Engineer: The target is a DUF982 domain-containing protein, possibly one domain of it: MEVQSMLLNDVKWEKPVTISLQNGAPRIFNGVYEAFDFLQHEWPARGDRAHEQALRLCRASLMGDVAGEIARTAFVAASRQAHCLMEDKAEAPNTIAS
The starting design is an antibody Fv: VH: QVQLQESGPGLVKPSETLSLTCTVSGFSIKGKSWHWVRQAPGKGLEWLGVIFEADLPKYNTPFTSRLTISVDTSKNQFSLKLSSVTAADTAVYYCARLSISGIQHWGQGTLVTVSS VL: EIVLTQSPDFQSVTPKEKVTITCRASQSVRNYLHWYQQKPDQSPKLLIKHASELASGIPSRFSGSGSGTDFTLTINSLEAEDAATYYCQQALSFPITFGQGTKLEIK

Predicted starting complex, target first:
């Protein structure tokens, strides 16, 4: 699949996802393309089933087959299983358009 | 031009497995996602599930233990199996090509009746 | 799961009148809300995609509006052929869900 056709379907998420890198620094993801790129190139050591599902659902979203929120849910699940998800506790600003 | 066509038995006995096939023409099923939707007589539309990239299924919650969606890429077909059927599974079954822009292509629908 | 609730369930209408059907989502679906028309013994047909965009081949008397949780399908001058059941459907998240349907009949 061509990268340019994927960019045409990169819908930003209303709520970003934040993960903690191995050095403890936060990394914020505002949409499917950023998450897909990270899953492909920078994912921590283990490529488990949740990682594979997140890759495939992000790809499906970039191709226009599913909404970006479906990809977000999969990315959150993969990040949680990899123990790098930074959960929102009480209040994040309602960031609708990022 | 994309066309979807359901096929399979129209009558299934209770406790047996409902099995349907959707033949896709005018388009390769590879690398795309494919859906099943049903409609009980006089009732609304119910999404059953999808299969991505030939081997990643996602099922609606009530069906997770009974539903299998699979792909045969060599025949350009995808299939539905629903086990342990009851009268509540009597419906018109549609195969569908669904995207974020809605269902662009529907099969014609096939009525499956579950009856002794 | 996102529940879609349509109103009304049933409406008997006079030709040439304006008809309004609503769909309310239990949580935001943004603009990932689509409308279908289904005539008896037929497959549903896509009418409106992304809340407001007419699908190919659909007459301009049909229109859609809304975003988030509240959506409206409008038929500006009802024709006899518009007697059908109308469904909204969200594509934002799994499971994909449909409204319960709104049946329009001609008086």
């Amino acid at each position: 699949m061509e990268v340019q056709s994927m960019l045409l379907n990169d819908v930003k998420w209303e709520k970003p996802v934040t993960i903690s890198l191995q050095n403890g620094a936060p990394r914020i993801f505002n949409g499917v393309y950023e998450a897909f790129d990270f899953l492909q190139h920078e994912w921590p050591a283990r490529g488990d089933r949740a990682h594979e599902q997140a890759l495939r659902l992000c790809r499906a979203s970039l191709m226009g087959d599913v909404a970006g929120e479906i990809a977000r849910t999969a990315f959150v699940a993969a990040s949680r299983q990899a123990h790098c998800l930074m959960e929102d506790k009480a209040e994040a600003p309602n960031t609708i358009a990022s | 031009q994309v066309q979807l066509q359901e096929s399979g038995p129209g009558l299934v006995k209770p406790s047996e497995t409902l099995s349907l096939t959707c033949t896709v023409s005018g388009f390769s099923i590879k690398g795309k996602s494919w859906h099943w939707v049903r409609q009980a007589p006089g009732k609304g539309l119910e999404w059953l599930g999808v299969i991505f990239e030939a081997d990643l299924p996602k099922y609606n919650t009530p069906f997770t233990s009974r539903l299998t969606i699979s792909v045969d890429t060599s025949k350009n077909q995808f299939s539905l199996k629903l086990s342990s059927v009851t009268a509540a599974d009597t419906a018109v079954y549609y195969c569908a090509r669904l995207s974020i822009s809605g269902i662009q292509h529907w099969g014609q629908g096939t009525l499956v009746t579950v009856s002794s | 799961e996102i529940v879609l609730t349509q109103s009304p369930d049933f409406q008997s209408v006079t030709p040439k009148e304006k008809v309004t059907i609503t769909c309310r989502a239990s949580q935001s679906v943004r603009n990932y809300l689509h409308w279908y028309q289904q005539k008896p013994d037929q497959s549903p047909k896509l009418l409106i995609k992304h809340a407001s965009e007419l699908a190919s081949g659909i007459p301009s008397r049909f229109s859609g509006s809304g975003s988030g949780t509240d959506f409206t399908l409008t038929i500006n001058s009802l024709e006899a052929e518009d007697a059908a059941t109308y469904y909204c459907q969200q594509a934002l998240s799994f499971p994909i869900t449909f409204g319960q349907g709104t049946k329009l009949e001609i008086k």
How does it sit?

Analyst: All structures and binding effects here are computed predictions, not measurements. H: and L: mark the binder's heavy and light chains, target residues have no prefix, and numbering is sequential along each chain.

CDR-H2 lies against a target helix, with H:Phe52 on Leu57, Ala60 and the nearby Val66, and H:Glu53 and H:Asp55 pairing with Arg56. In the following target loop, H:Ser33 and H:Arg97 hold Asp65, while H:Ile100 covers Gly64, Val66 and Ala67. The light chain meets Glu14, Ala67, Glu69 and Ile70. This design is our first reference, meaning the best so far.

Engineer: L:Phe94 in CDR-L3 rests against Ile70. Does mutating L:phenylalanine 94 to tyrosine give a poorer binder than the reference?

Analyst: No, it is predicted to be about equivalent, so phenylalanine stays. Tyrosine also rests on Ile70, suggesting either ring serves. H:Glu53 loses its salt bridges to Arg56 and Arg59 at no evident cost.

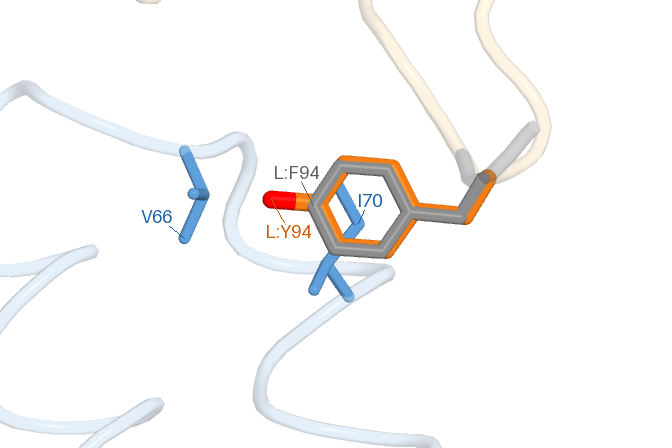
L:phenylalanine 94 to tyrosine, with the old side chain gray, the new one orange, and target residues Val66 and Ile70 blue. In every panel, a dashed line is a polar contact in that particular model; the description keeps to bonds found in a majority of the models.

Engineer: H:Arg97 in CDR-H3 forms a salt bridge with Asp65. What's the predicted effect of H:arginine 97 to asparagine?

Analyst: Negative. The variant cannot be placed reliably, so its contacts are unknown. A shorter, neutral side chain presumably cannot replace the charge pairing.

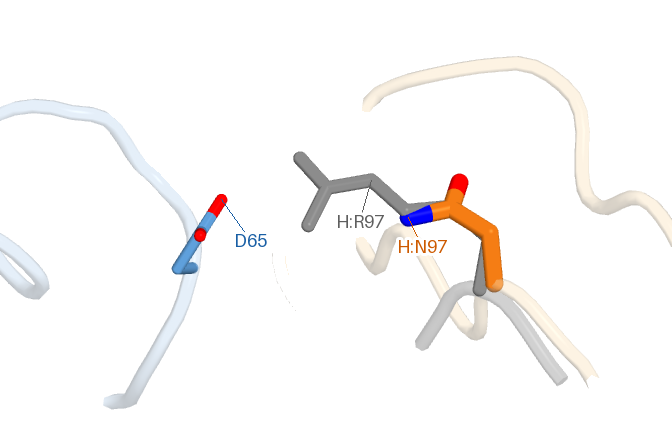
H:arginine 97 to asparagine, overlaid on the reference's pose, with target Asp65.

Engineer: H:Lys58 in CDR-H2 hydrogen-bonds to Gln53. Is H:lysine 58 to phenylalanine an upgrade or a downgrade?

Analyst: A predicted upgrade, and it becomes the reference. The ring gives up that bond and settles against Leu57. Covering this hydrophobic part of the helix is probably worth more than a polar contact that competes with water.

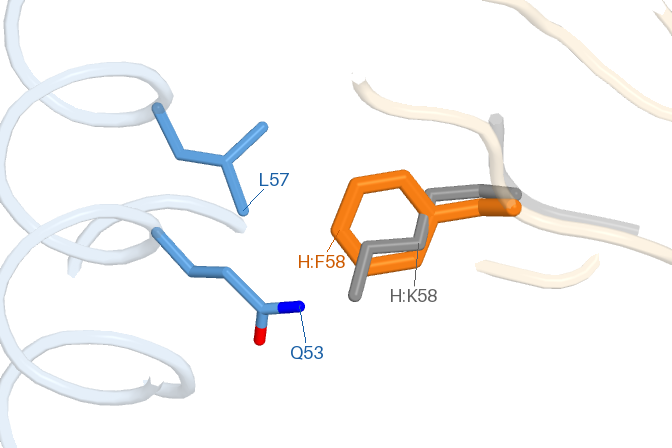
H:lysine 58 to phenylalanine, with target Gln53 and Leu57.

Engineer: H:Leu98 in CDR-H3 only grazes Asp65. With H:leucine 98 to arginine, is predicted binding increased, decreased or unchanged?

Analyst: Greatly decreased. No dependable pose emerges, so contacts cannot explain it. Although Asp65 offers an opposite charge, arginine here may disrupt the packing that shapes the binder's loop.

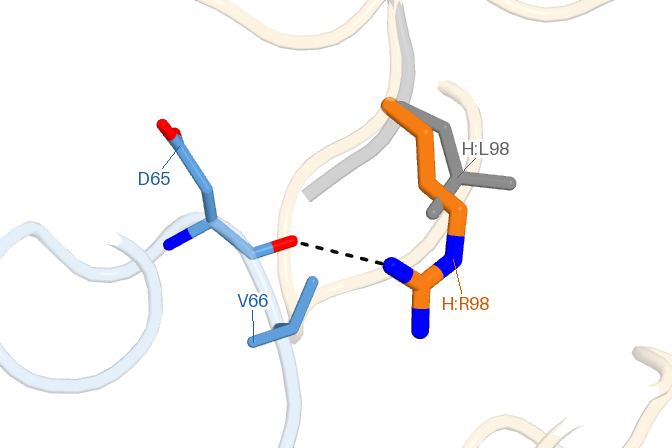
H:leucine 98 to arginine, with target Asp65 and Val66.

Engineer: Back to the ring on Ile70. Does L:phenylalanine 94 to arginine make a poorer binder?

Analyst: Yes, a poorer one in the prediction. Arginine still reaches Ile70, but H:Phe52 shifts from Leu57 and Val66 onto Arg56, and H:Glu53 loses Arg59. Since tyrosine is tolerated, this hydrophobic patch seems to prefer an uncharged ring.

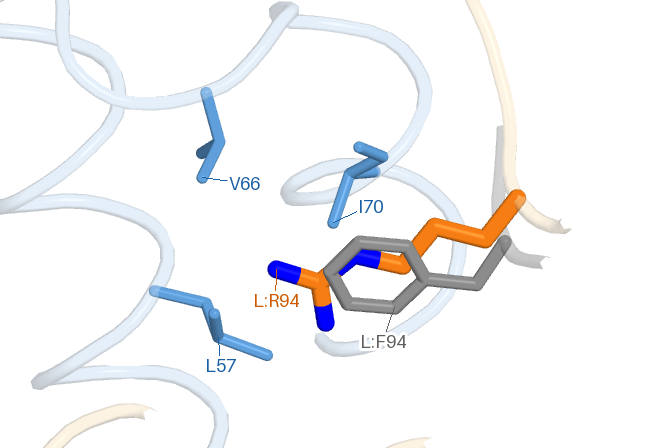
L:phenylalanine 94 to arginine, with target Leu57, Val66 and Ile70.

Engineer: Take H:Leu98 again, with its marginal contact to Asp65. What's the effect of H:leucine 98 to glycine?

Analyst: Negative, as modelled. Glycine also just brushes Asp65, but H:Ser33 and H:Arg97 both lose their bonds to that aspartate. Together with the arginine result, this suggests leucine supports the loop and positions its neighbours. A residue can matter while hardly meeting the target.

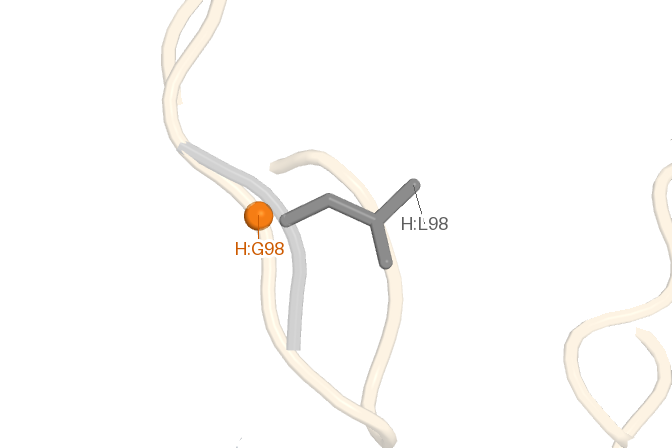
H:leucine 98 to glycine, with no target residue near enough to be drawn.

Engineer: H:Leu56 in CDR-H2 lies against Gln53 and Arg56. Is H:leucine 56 to glutamate an upgrade or a downgrade?

Analyst: A computed downgrade. Glutamate finds a salt bridge with Arg49, but the leucine's packing disappears, and H:Glu53 loses its packing and salt bridge with Arg56. The new charge pair apparently does not repay the lost fit along the helix.

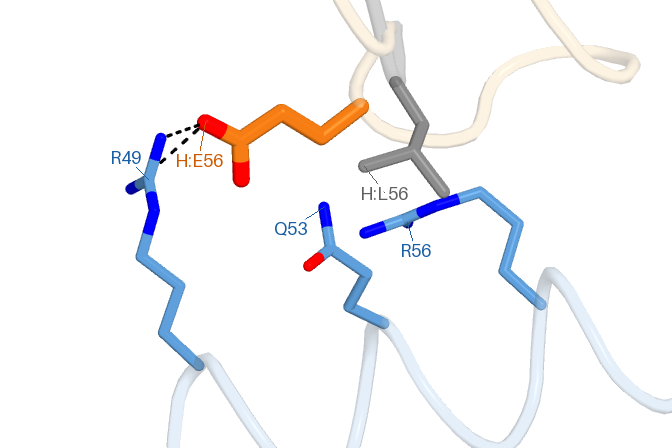
H:leucine 56 to glutamate, with target Arg49, Gln53 and Arg56.

Engineer: H:Ser33 in CDR-H1 hydrogen-bonds to Asp65 through both backbone and side chain. How would you classify binding after H:serine 33 to histidine?

Analyst: Decreased, by prediction. The pose is too uncertain to read contacts from. Serine's small hydroxyl probably fits beside Asp65 where a bulky ring cannot.

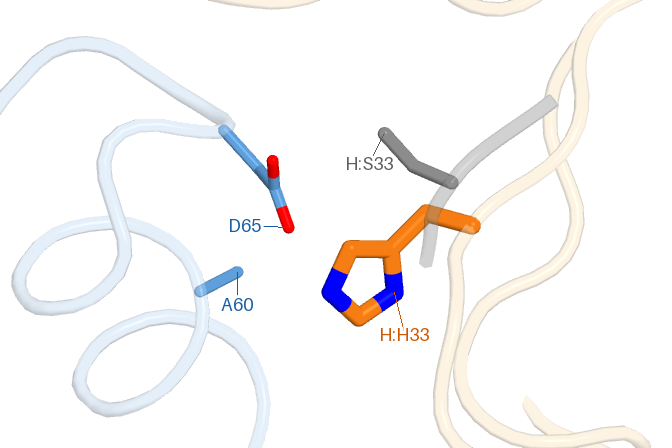
H:serine 33 to histidine, with target Ala60 and Asp65.

Engineer: H:Ser99 in CDR-H3 makes only glancing contact with Gly64 and Asp65. Is the H:serine 99 to arginine design a poorer binder?

Analyst: No, it is predicted to be a better one and becomes the reference, keeping H:Phe58. Arginine hydrogen-bonds to the backbone of Met63 and Gly64, lies against Gly64 and forms a salt bridge with Asp65. Its reach and positive charge likely suit a loop offering both accessible backbone and an acid. Placement matters, given how arginine fares one position earlier.

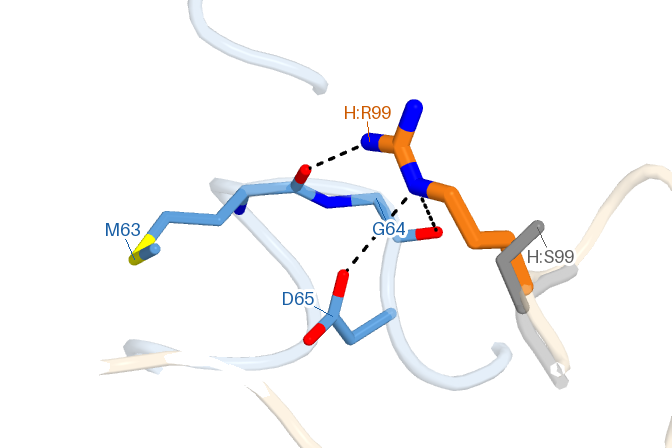
H:serine 99 to arginine, with target Met63, Gly64 and Asp65.

Engineer: H:Ala54 in CDR-H2 has no lasting contact with the target. What's the expected effect of H:alanine 54 to proline?

Analyst: Positive. Proline joins H:Phe58 and H:Arg99 in the reference. It only skims Arg56, but H:Phe52 gains a backbone hydrogen bond to that residue. Proline's restricted backbone may hold the loop in a shape that fits the helix.

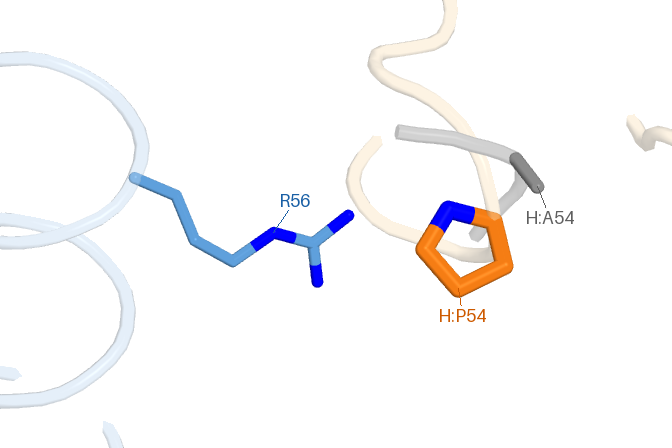
H:alanine 54 to proline, with target Arg56.

Engineer: L:Tyr32 in CDR-L1 sits on Ala67. Is L:tyrosine 32 to histidine an upgrade or a downgrade?

Analyst: Neither; the prediction is a sideways move, and tyrosine stays. Histidine keeps the contact with Ala67, though H:Ile100 loses its own. A smaller ring appears sufficient here.

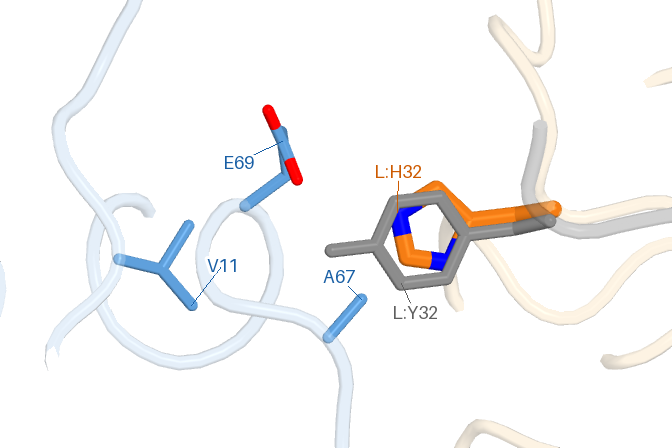
L:tyrosine 32 to histidine, with target Val11, Ala67 and Glu69.

Engineer: L:Arg30 in CDR-L1 leans on Glu14 and forms a salt bridge with it. Does L:arginine 30 to serine leave binding increased, decreased or unchanged?

Analyst: Essentially unchanged, as computed, so the reference stands. Serine makes no persistent target contact. The salt bridge probably contributes little, as is common for charge pairs exposed to water.

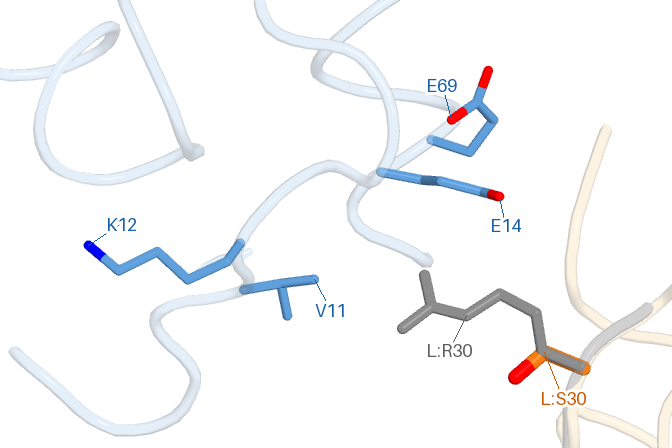
L:arginine 30 to serine, with target Val11, Lys12, Glu14 and Glu69.

Engineer: H:Pro54 just brushes Arg56. Does H:proline 54 to tryptophan give a poorer binder?

Analyst: Yes, it is expected to bind less well, so proline stays. Tryptophan finds no stable contact, and the backbone bond from H:Phe52 to Arg56 is lost. H:Glu53 packs against Arg56 and bridges to Arg56 and Arg59, contacts the reference now lacks, yet these do not compensate. Loop shape seems to count for more than side-chain bulk here.

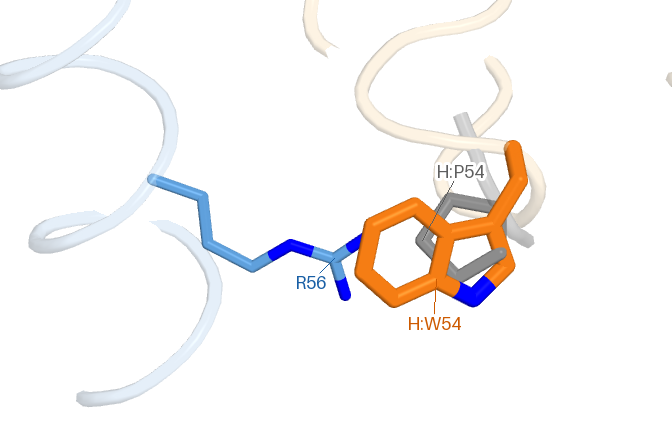
H:proline 54 to tryptophan, with target Arg56.

Engineer: Return to L:Arg30, the partner of Glu14. What's the effect of L:arginine 30 to glycine?

Analyst: Neutral in the prediction, and arginine is retained. Glycine, like serine, lets go of Glu14, supporting the inference that this pairing is dispensable.

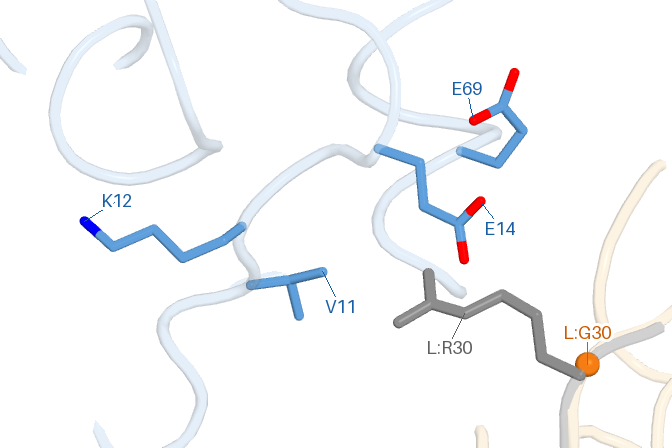
L:arginine 30 to glycine, with target Val11, Lys12, Glu14 and Glu69.

Engineer: In the reference, H:Glu53 in CDR-H2 makes a backbone hydrogen bond to Arg56. Is H:glutamate 53 to tryptophan an upgrade or a downgrade?

Analyst: Neither; modelled binding is about level, so glutamate stays. Tryptophan makes the same backbone bond, which may explain why such different side chains perform alike.

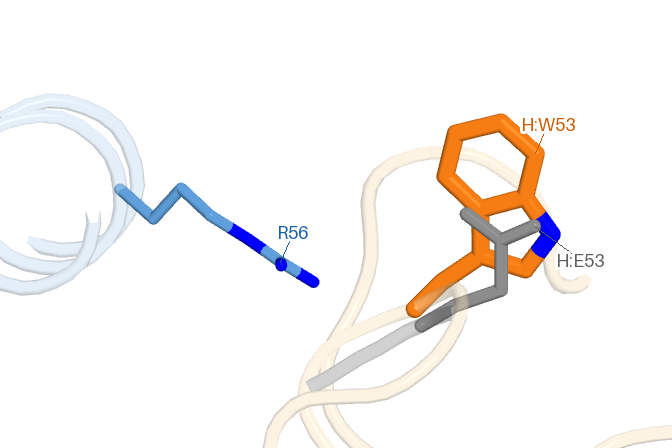
H:glutamate 53 to tryptophan, with target Arg56.

Engineer: Which design is best overall?

Analyst: The one combining H:lysine 58 to phenylalanine, H:serine 99 to arginine and H:alanine 54 to proline. It is predicted to bind far better than the start, with moderate confidence in its interface.
Its sequence is: VH: QVQLQESGPGLVKPSETLSLTCTVSGFSIKGKSWHWVRQAPGKGLEWLGVIFEPDLPFYNTPFTSRLTISVDTSKNQFSLKLSSVTAADTAVYYCARLRISGIQHWGQGTLVTVSS VL: EIVLTQSPDFQSVTPKEKVTITCRASQSVRNYLHWYQQKPDQSPKLLIKHASELASGIPSRFSGSGSGTDFTLTINSLEAEDAATYYCQQALSFPITFGQGTKLEIK

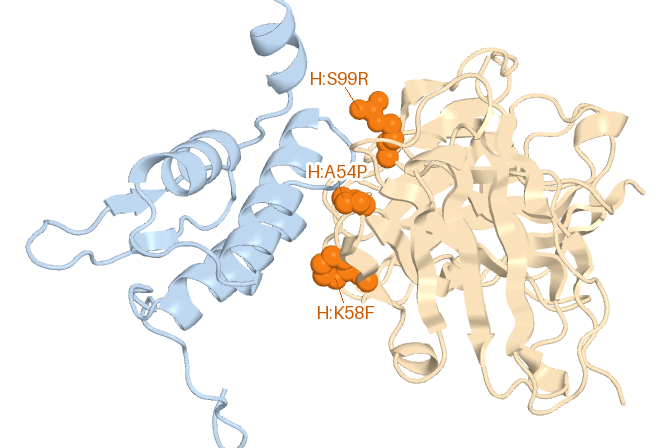
The whole final complex, with the target pale blue, the binder pale orange, and side chains that differ from the start as orange spheres.

Engineer: What does this target want from a binder?

Analyst: The predictions favor a polar grip on the loop around Asp65: a small hydrogen-bonding residue at H:33 and arginines at H:97 and H:99, with H:Leu98 as likely support. H:Ile100 covers the same loop, though no mutation tests it.

Along the helix, they favor hydrophobic side chains, with leucine at H:56 and phenylalanine at H:58, which joins H:Phe52 on Leu57. Proline is preferred at H:54, probably to present the binder's backbone to Arg56, and an uncharged aromatic ring at L:94 suits Ile70. L:30, L:32 and H:53 tolerate the substitutions examined.

The predictions argue against weakening the hold on Asp65, adding bulk at H:33 or H:54, putting glycine at H:98, or trading the hydrophobic residues at H:56, H:98 and L:94 for charged ones, even when an opposite charge lies nearby.